A phenylalanine on a helix near the target's N-terminus sits at the center of this binding site, flanked by aliphatic side chains and followed by a lysine. The target is a putative ArsR family transcriptional regulator from Ignavibacteria, possibly one domain of it, and the binder is a 121-residue nanobody.

Target sequence: MDKLIEKFKALSDETRLRILNLFLKSGKNLCVCELMDALQLPQYAISKALTILKSADFFTTEKEGTWVYYKLKKESQENKNILSFIKNNLSSTILDQDEERLNKRLMLREKDKCVVGIIPEEDLLKLIKEKIED

Starting nanobody: QVQLQESGGGLVQPGGSLRLSCAASGRSFRNDGMSWFRQAPGKEREFVATALGVFGITFYADSVQGRFTVSRDNAKNTVYLQMNSLKPEDTAVYYCAILPVGESSPDDNYWGQGTQVTVSS

Folding the sequences together gives this model.
Amino acid sequence: MDKLIEKFKALSDETRLRILNLFLKSGKNLCVCELMDALQLPQYAISKALTILKSADFFTTEKEGTWVYYKLKKESQENKNILSFIKNNLSSTILDQDEERLNKRLMLREKDKCVVGIIPEEDLLKLIKEKIED
Amino acid sequence: QVQLQESGGGLVQPGGSLRLSCAASGRSFRNDGMSWFRQAPGKEREFVATALGVFGITFYADSVQGRFTVSRDNAKNTVYLQMNSLKPEDTAVYYCAILPVGESSPDDNYWGQGTQVTVSS
């Protein structure tokens, strides 16, 4: 019961639900820099939200080279029910905008791996534009 | 000072309906989860339903999915549980709970005193 309550507390926040939605809709393991760009939030806000969600047992991490990927923990029965409900019922304009920005950000991956870190938005948009024009 | 006032419990026949209410006072809880738990005699307290403070999200225990509906009125700091198609297995003390955002200690949660629901012929 206490673990379930902690999960509900972790989910009672707009930013944390926006992050969770991106993992659910993309089906990918994601890096902090990608979440920053998708939500248009600074690193400290994303890191704080991920720490809370990880403490509630929603995420694990996997390091590949210099990159840390966050991965949804889908295997427990508590998580399965919660995550399935959110994926199927969570919808809003702000979430659609997050997804659109993430999809563009993921175009910067090479062989489905993060290669672009934290950069100013102006430079980010230039890189995305170049990928579209290729 | 936070106070929770539960109401709406009682005796009902199988197949019947009840609506529980829980009014919270002391501060605004618009961002906090508002939840229902229950405890049958000789059993551990179990989750029933929750209404999160964001995006209109609700969760239900498998045993009540499709029969119970949780809702909230943030202007009144109130959470509701509409219970339809009640079964004898739903007999329990039902507890209202407020789950504060950003607090991880069980001691930071708010619990009502409970309201008895009895489903019996």

Numbering runs sequentially along each chain and follows no antibody scheme. The central phenylalanine is target F8, which the starting binder surrounds with F47, T50, F59 and L99. Every structure and outcome here comes from computer predictions of the interface, with nothing measured. Each trial mutates the best binder so far, called the parent sequence.

## Trial 1: T50->V + S104->Y

In CDR2, T50 rests against target F8, while S104 in CDR3 grazes target E6 and K9. If both mutations are made, the binder is predicted to bind better, and they are carried forward.

V50 keeps the F8 contact, and a methyl in place of a hydroxyl plausibly suits that nonpolar ring. Y104 finds no steady partner, but binder E103 gains a salt bridge to target K48. Neither mutation can be credited alone.

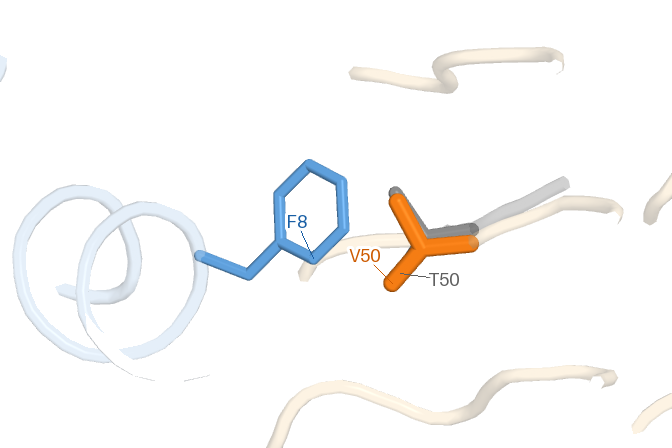
T50->V beside target F8, with the old side chain gray, the new one orange and the target blue. Only one of the repeated predictions is pictured each time, with dashes for its possible hydrogen bonds; the discussion ignores those that don't recur across predictions.

## Trial 2: L52->N + L99->F

L52 in CDR2 touches target L11, and L99 in CDR3 lies across target I5, F8 and K9. After these mutations, the binder is expected to hold the target far more loosely than the parent sequence does, so both are dropped.

No reliable pose emerges to show new contacts. A polar amide in a hydrophobic patch, an oversized ring against the helix, or both could be responsible.

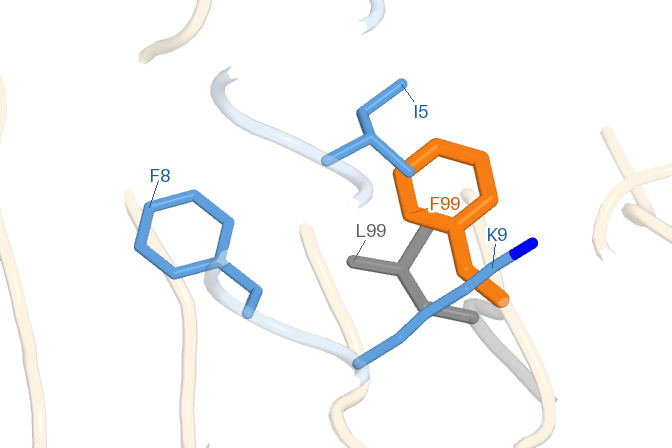
L99->F laid onto the earlier design's pose, with target I5, F8 and K9.

## Trial 3: G33->P

G33 in CDR1 has no side chain and only brushes target S12. Calculations indicate that G33->P favors complex formation, and it joins the parent sequence.

P33 sits against target F8 and S12, while binder V101 shifts from target S12 to K9. The proline ring probably fills space beside F8, and it may also stiffen the loop.

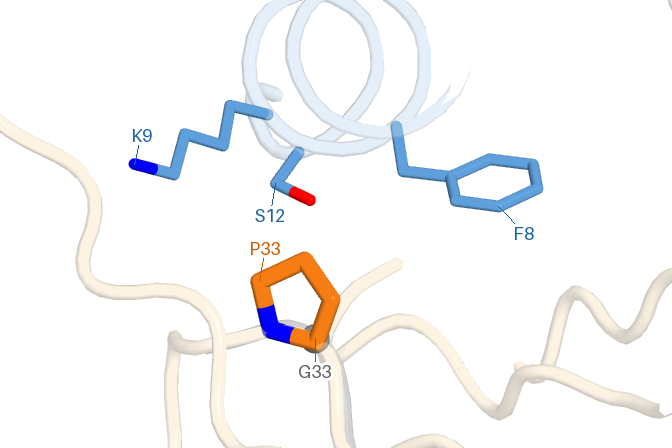
G33->P with target F8, K9 and S12.

## Trial 4: F55->A + P100->V

F55 in CDR2 leans on target E14, L17 and L90, and P100 in CDR3 just reaches target K9. With this pair, predicted binding stays about where it was, and the parent sequence is kept.

A55 hardly reaches the two leucines, while V100 makes a backbone hydrogen bond to K9. Binder V54 loses target D13, and the E103 salt bridge disappears. The new bond may offset the lost packing, or the ring at 55 may matter less than its contacts suggest.

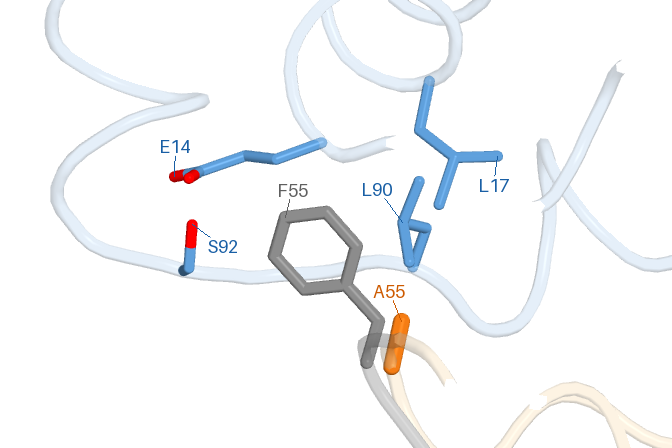
F55->A with target E14, L17, L90 and S92.

## Trial 5: E103->G

E103 in CDR3 lies against target K48 and pairs with its charge. Introduced into the binder, E103->G leaves the computed affinity roughly conserved, and it is not adopted.

G103 instead forms a backbone hydrogen bond to target K9. The salt bridge appears either minor or easily replaced.

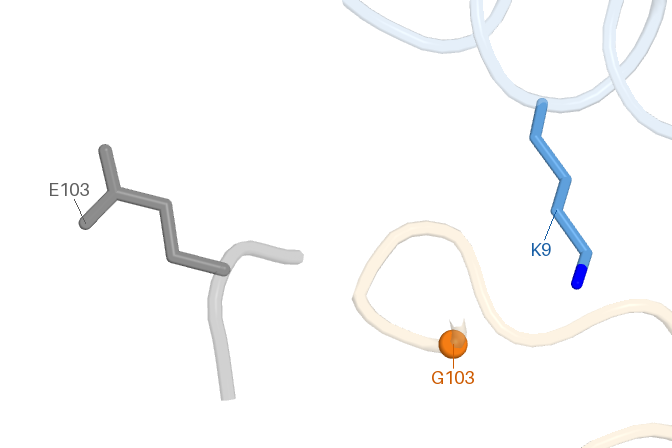
E103->G near target K9, with the old binder laid onto the new pose.

## Trial 6: P33->Y + L99->Y

Binder P33 touches target F8 and S12, and binder L99 touches target I5, F8 and K9. If both become tyrosine, the binder is predicted to bind far worse, and the pair is discarded.

The complex cannot be modelled with confidence. Two large rings probably overcrowd the space around F8, though their separate effects are unknown.

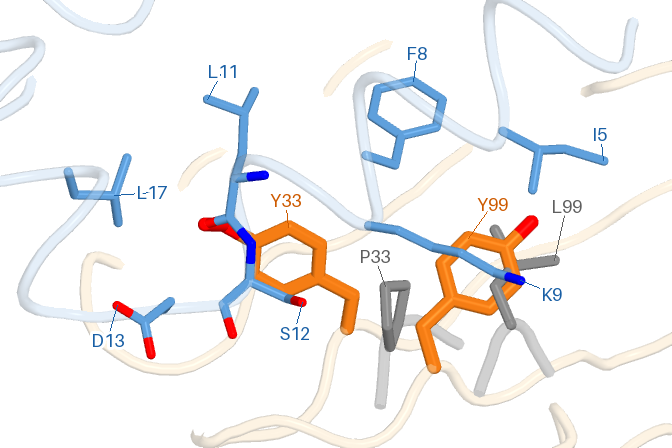
P33->Y + L99->Y with target residues including I5, F8, K9 and S12.

## Trial 7: F55->Y + P100->Y

Binder F55 covers target E14, L17 and L90, while binder P100 skims target K9. After these mutations, the binder's predicted hold is much looser than that of the parent sequence, which stays in place.

There is no trustworthy pose to explain the loss. The added hydroxyl at 55 may sit poorly among leucines, or tyrosine at 100 may distort CDR3.

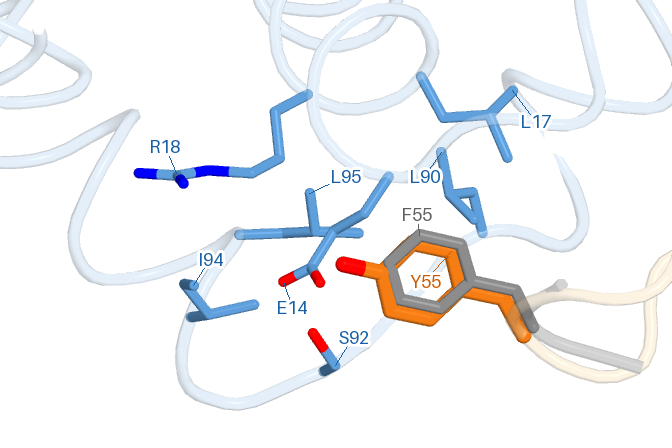
F55->Y with target residues including E14, L17, L90, I94 and L95.

## Trial 8: L52->Y

Binder L52 now nestles against both F8 and L11 of the target. Calculations indicate that L52->Y strongly disfavors complex formation, so leucine stays.

Although the variant has no dependable pose, this single mutation shows that position 52 is sensitive. A long ring with a polar tip likely cannot fit where leucine does.

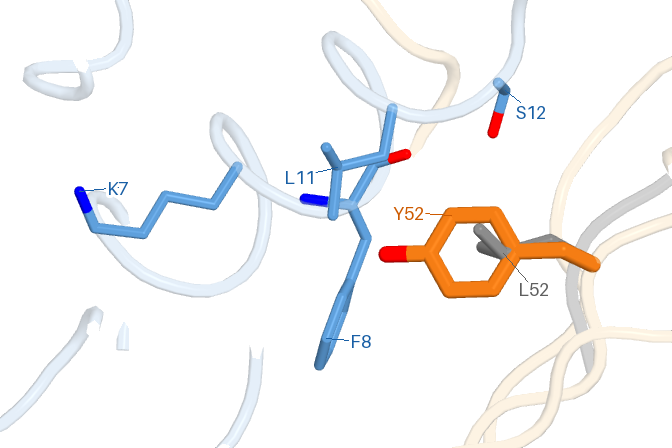
L52->Y laid onto the earlier design's pose, with target K7, F8, L11 and S12.

## Trial 9: V101->E + N109->Y

Both CDR3 residues engage target K9, V101 through packing and N109 through a hydrogen bond. When it comes to this pair, predicted binding gets much worse, and neither mutation is kept.

E101 forms a salt bridge with target R16, and Y109 settles on target I5. Both leave K9, binder L99 loses target F8, and binder E103 loses target K48. CDR3 seems to shift, at a cost the new charge pair does not repay.

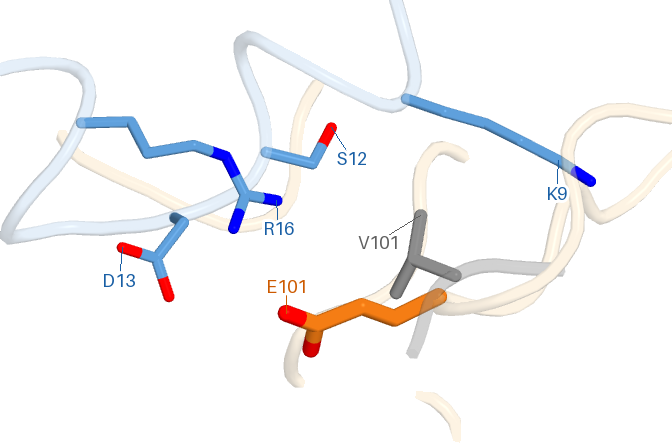
V101->E with target K9, S12, D13 and R16.

## Trial 10: N31->T

N31 in CDR1 makes only glancing contact with target S12. Placed in the binder, N31->T gives a modelled affinity that is about the same, and the parent sequence stands.

T31 is just as marginal, as suits a position at the rim. The binder's E103 salt bridge is lost again without evident cost.

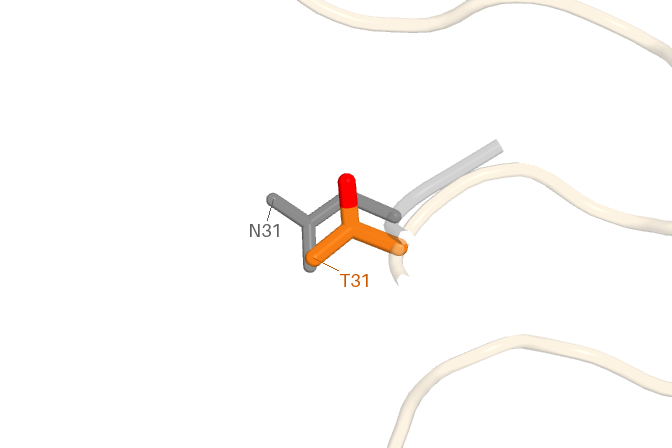
N31->T, with no target residue close enough to be drawn.

## Trial 11: F59->Y + P106->N

F59 in CDR2 spans target F8, L11, I82, F85 and I86, while P106 in CDR3 has no stable contact. If these mutations are made, the binder is expected to bind better, and both enter the parent sequence.

Y59 keeps target F8, I82 and F85, gives up L11 and I86, and reaches N81, a polar neighbor that may suit its hydroxyl. N106 stays unengaged. Binder F55 gains target S92, binder I57 loses target L17, and the E103 salt bridge goes. Y59 makes the visible difference, but N106 could contribute through loop shape.

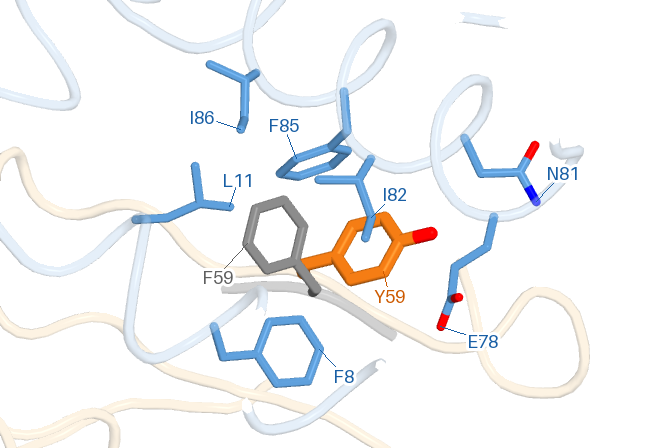
F59->Y with target residues including F8, N81, I82 and F85.

## Trial 12: L52->Q + L99->M

The two binder leucines flank target F8, with L52 also on target L11 and L99 on target I5 and K9. After these mutations, the binder is predicted to grip far more loosely than the parent sequence, and both are rejected.

M99 retains the leucine's partners, while Q52 trades its packing for hydrogen bonds to the target's F8 backbone and S12. Binder I57 and V101 regain target L17 and S12, respectively. Lost hydrophobic contact at 52 is a likely cause, although the more flexible methionine may share the blame.

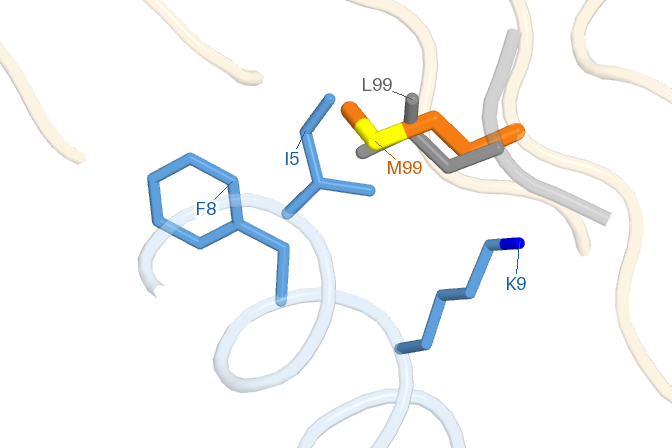
L99->M with target I5, F8 and K9.

## Trial 13: N109->H

Binder N109 hydrogen-bonds to target K9. Calculations indicate that N109->H disfavors complex formation, so asparagine remains.

H109 lies against target I5 instead, and binder P100 picks up a backbone hydrogen bond to K9. The ring may fit this edge less well than a compact side chain does.

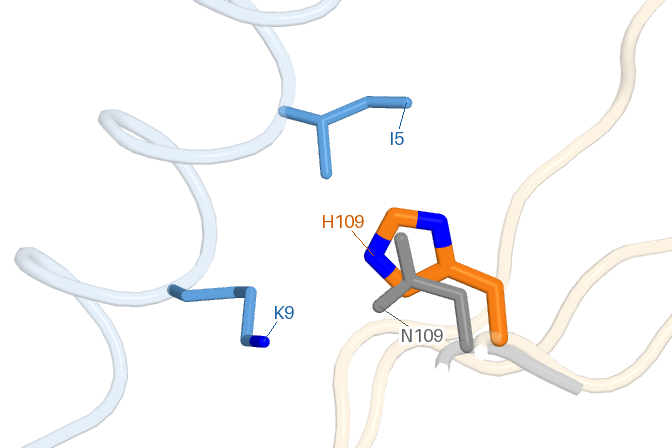
N109->H with target I5 and K9.

## Trial 14: L52->Q + Y59->N

Binder L52 contacts target F8 and L11, and binder Y59 contacts target F8, N81, I82 and F85. With these two mutations, computed binding gets far worse, and the parent sequence is unchanged.

The prediction settles on no convincing pose. Swapping both side chains for amides presumably strips much of the nonpolar cover from F8.

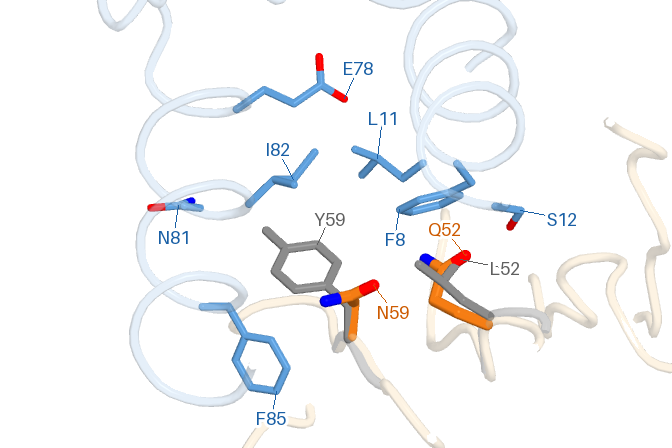
L52->Q + Y59->N laid onto the earlier design's pose, with target residues including F8, L11, N81, I82 and F85.

## Trial 15: V50->F + F55->L

Binder V50 meets target F8, and binder F55 now spreads over target E14, L17, L90, S92, I94 and L95. Introduced together, these mutations severely compromise the predicted affinity and are set aside.

F50 touches target L4 and F8, but binder P33 and L99 both lose F8, suggesting that the larger ring displaces them. L55 retains only target L17. Either change could account for the drop.

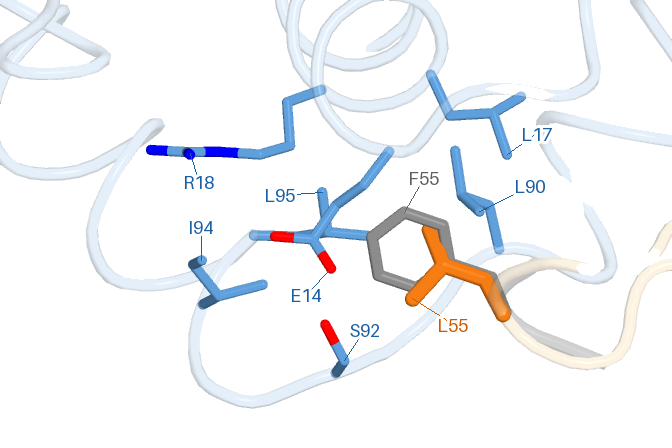
F55->L with target residues including E14, L17, L90, I94 and L95.

## Trial 16: F55->I + V101->T

Binder F55 occupies the same broad patch, and binder V101 rests on target K9. If both mutations are made, the binder is predicted to bind worse, so neither is carried forward.

I55 reaches only target L17 and L90, while T101 stays on K9. Reduced coverage at 55 or added polarity at 101 may be the cause. Since alanine at 55 is tolerated alongside P100->V, size alone is an uncertain explanation.

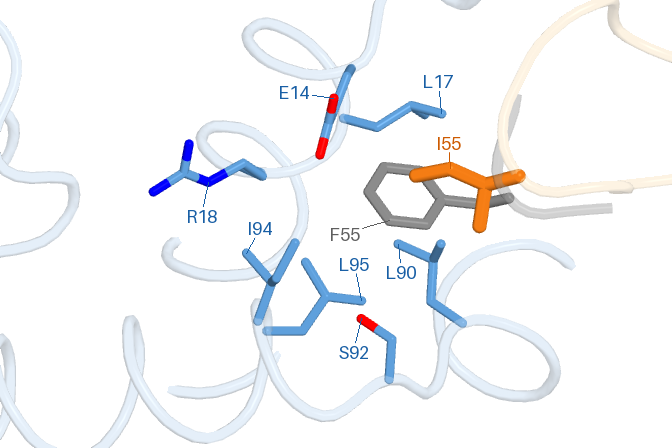
F55->I with target residues including E14, L17, L90, I94 and L95.

## Trial 17: G53->D + N109->V

G53 in CDR2 lightly touches target S12, and binder N109 holds its hydrogen bond to target K9. After these mutations, the modelled binder holds on about as tightly as the parent sequence, which is retained.

D53 has no lasting contact, and V109 moves onto target I5. Binder N31 and P100 gain backbone hydrogen bonds to target S12 and K9, respectively, and binder V54 gains target E14. Binder P33 and L52 lose target F8. Gains and losses may cancel, and the hydrogen bond from 109 appears replaceable.

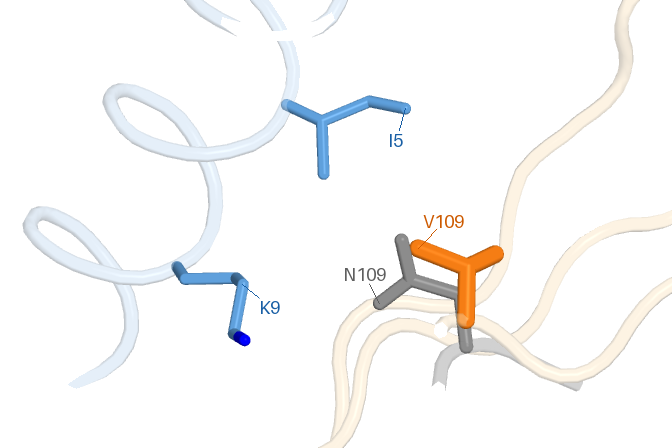
N109->V with target I5 and K9.

## Trial 18: L52->I + I57->V

In CDR2, L52 sits on target F8 and L11, and I57 on target L90. Calculations indicate that this pair is roughly neutral toward complex formation, and it is not adopted.

I52 keeps both partners and adds target S12. V57 only grazes target L17, I86 and L90, while binder V54 gains target E14. Isoleucine probably serves at 52 because it matches leucine in size and nonpolar character.

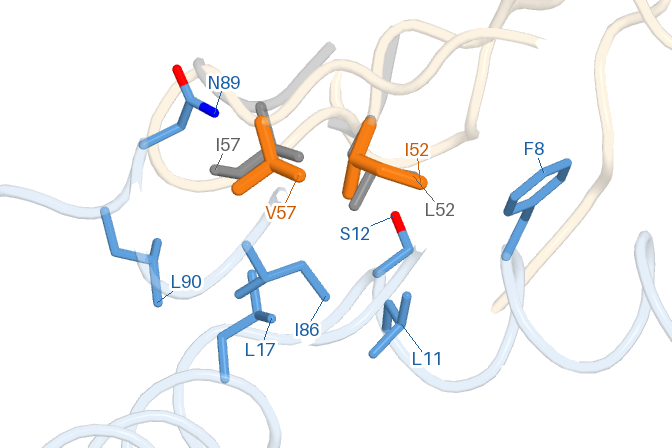
L52->I + I57->V with target residues including F8, L11, S12, L17 and L90.

## What the target wants

The best design carries G33->P + T50->V + F59->Y + S104->Y + P106->N. It is predicted to bind far better than the starting nanobody, through a confidently modelled interface.

Final nanobody: QVQLQESGGGLVQPGGSLRLSCAASGRSFRNDPMSWFRQAPGKEREFVAVALGVFGITYYADSVQGRFTVSRDNAKNTVYLQMNSLKPEDTAVYYCAILPVGEYSNDDNYWGQGTQVTVSS

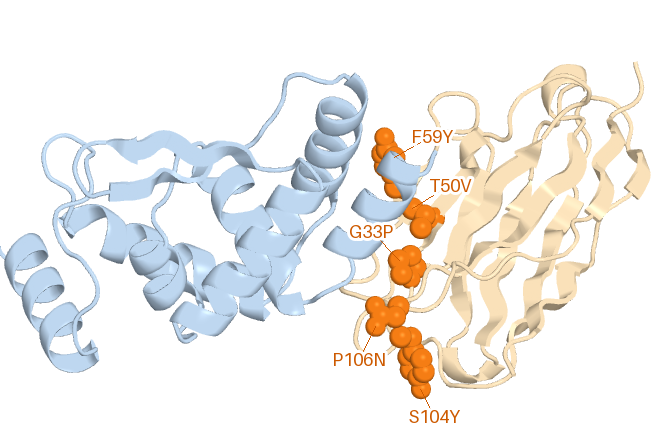
The whole final complex, with the target pale blue, the binder pale orange and the side chains that differ from the start as orange spheres.

The predictions favor a snug, mostly hydrophobic enclosure around target F8, built from binder P33, F47, V50, L52, Y59 and L99. Proline at 33 is the only gain shown by a single mutation. The better designs have a small nonpolar residue at 50, leucine or isoleucine at 52, leucine at 99, and an aromatic ring at 59 reaching target I82 and F85. Framework F37, R45 and F47 cover the target's N-terminal end and remain untested.

Beyond that core, the predictions favor keeping binder F55 over target L17 and L90, although it is never varied alone. They also favor compact residues at 101 and 109 near target K9, where valine and asparagine serve well.

The changes to avoid are large rings at binder positions 33, 50, 52, 99 and 109, and polar amides at 52 or 59, bearing in mind that only L52->Y and N109->H are tested in isolation. Salt bridges at the rim bring no clear predicted benefit, and new polar contacts are an unreliable substitute for close packing around target F8.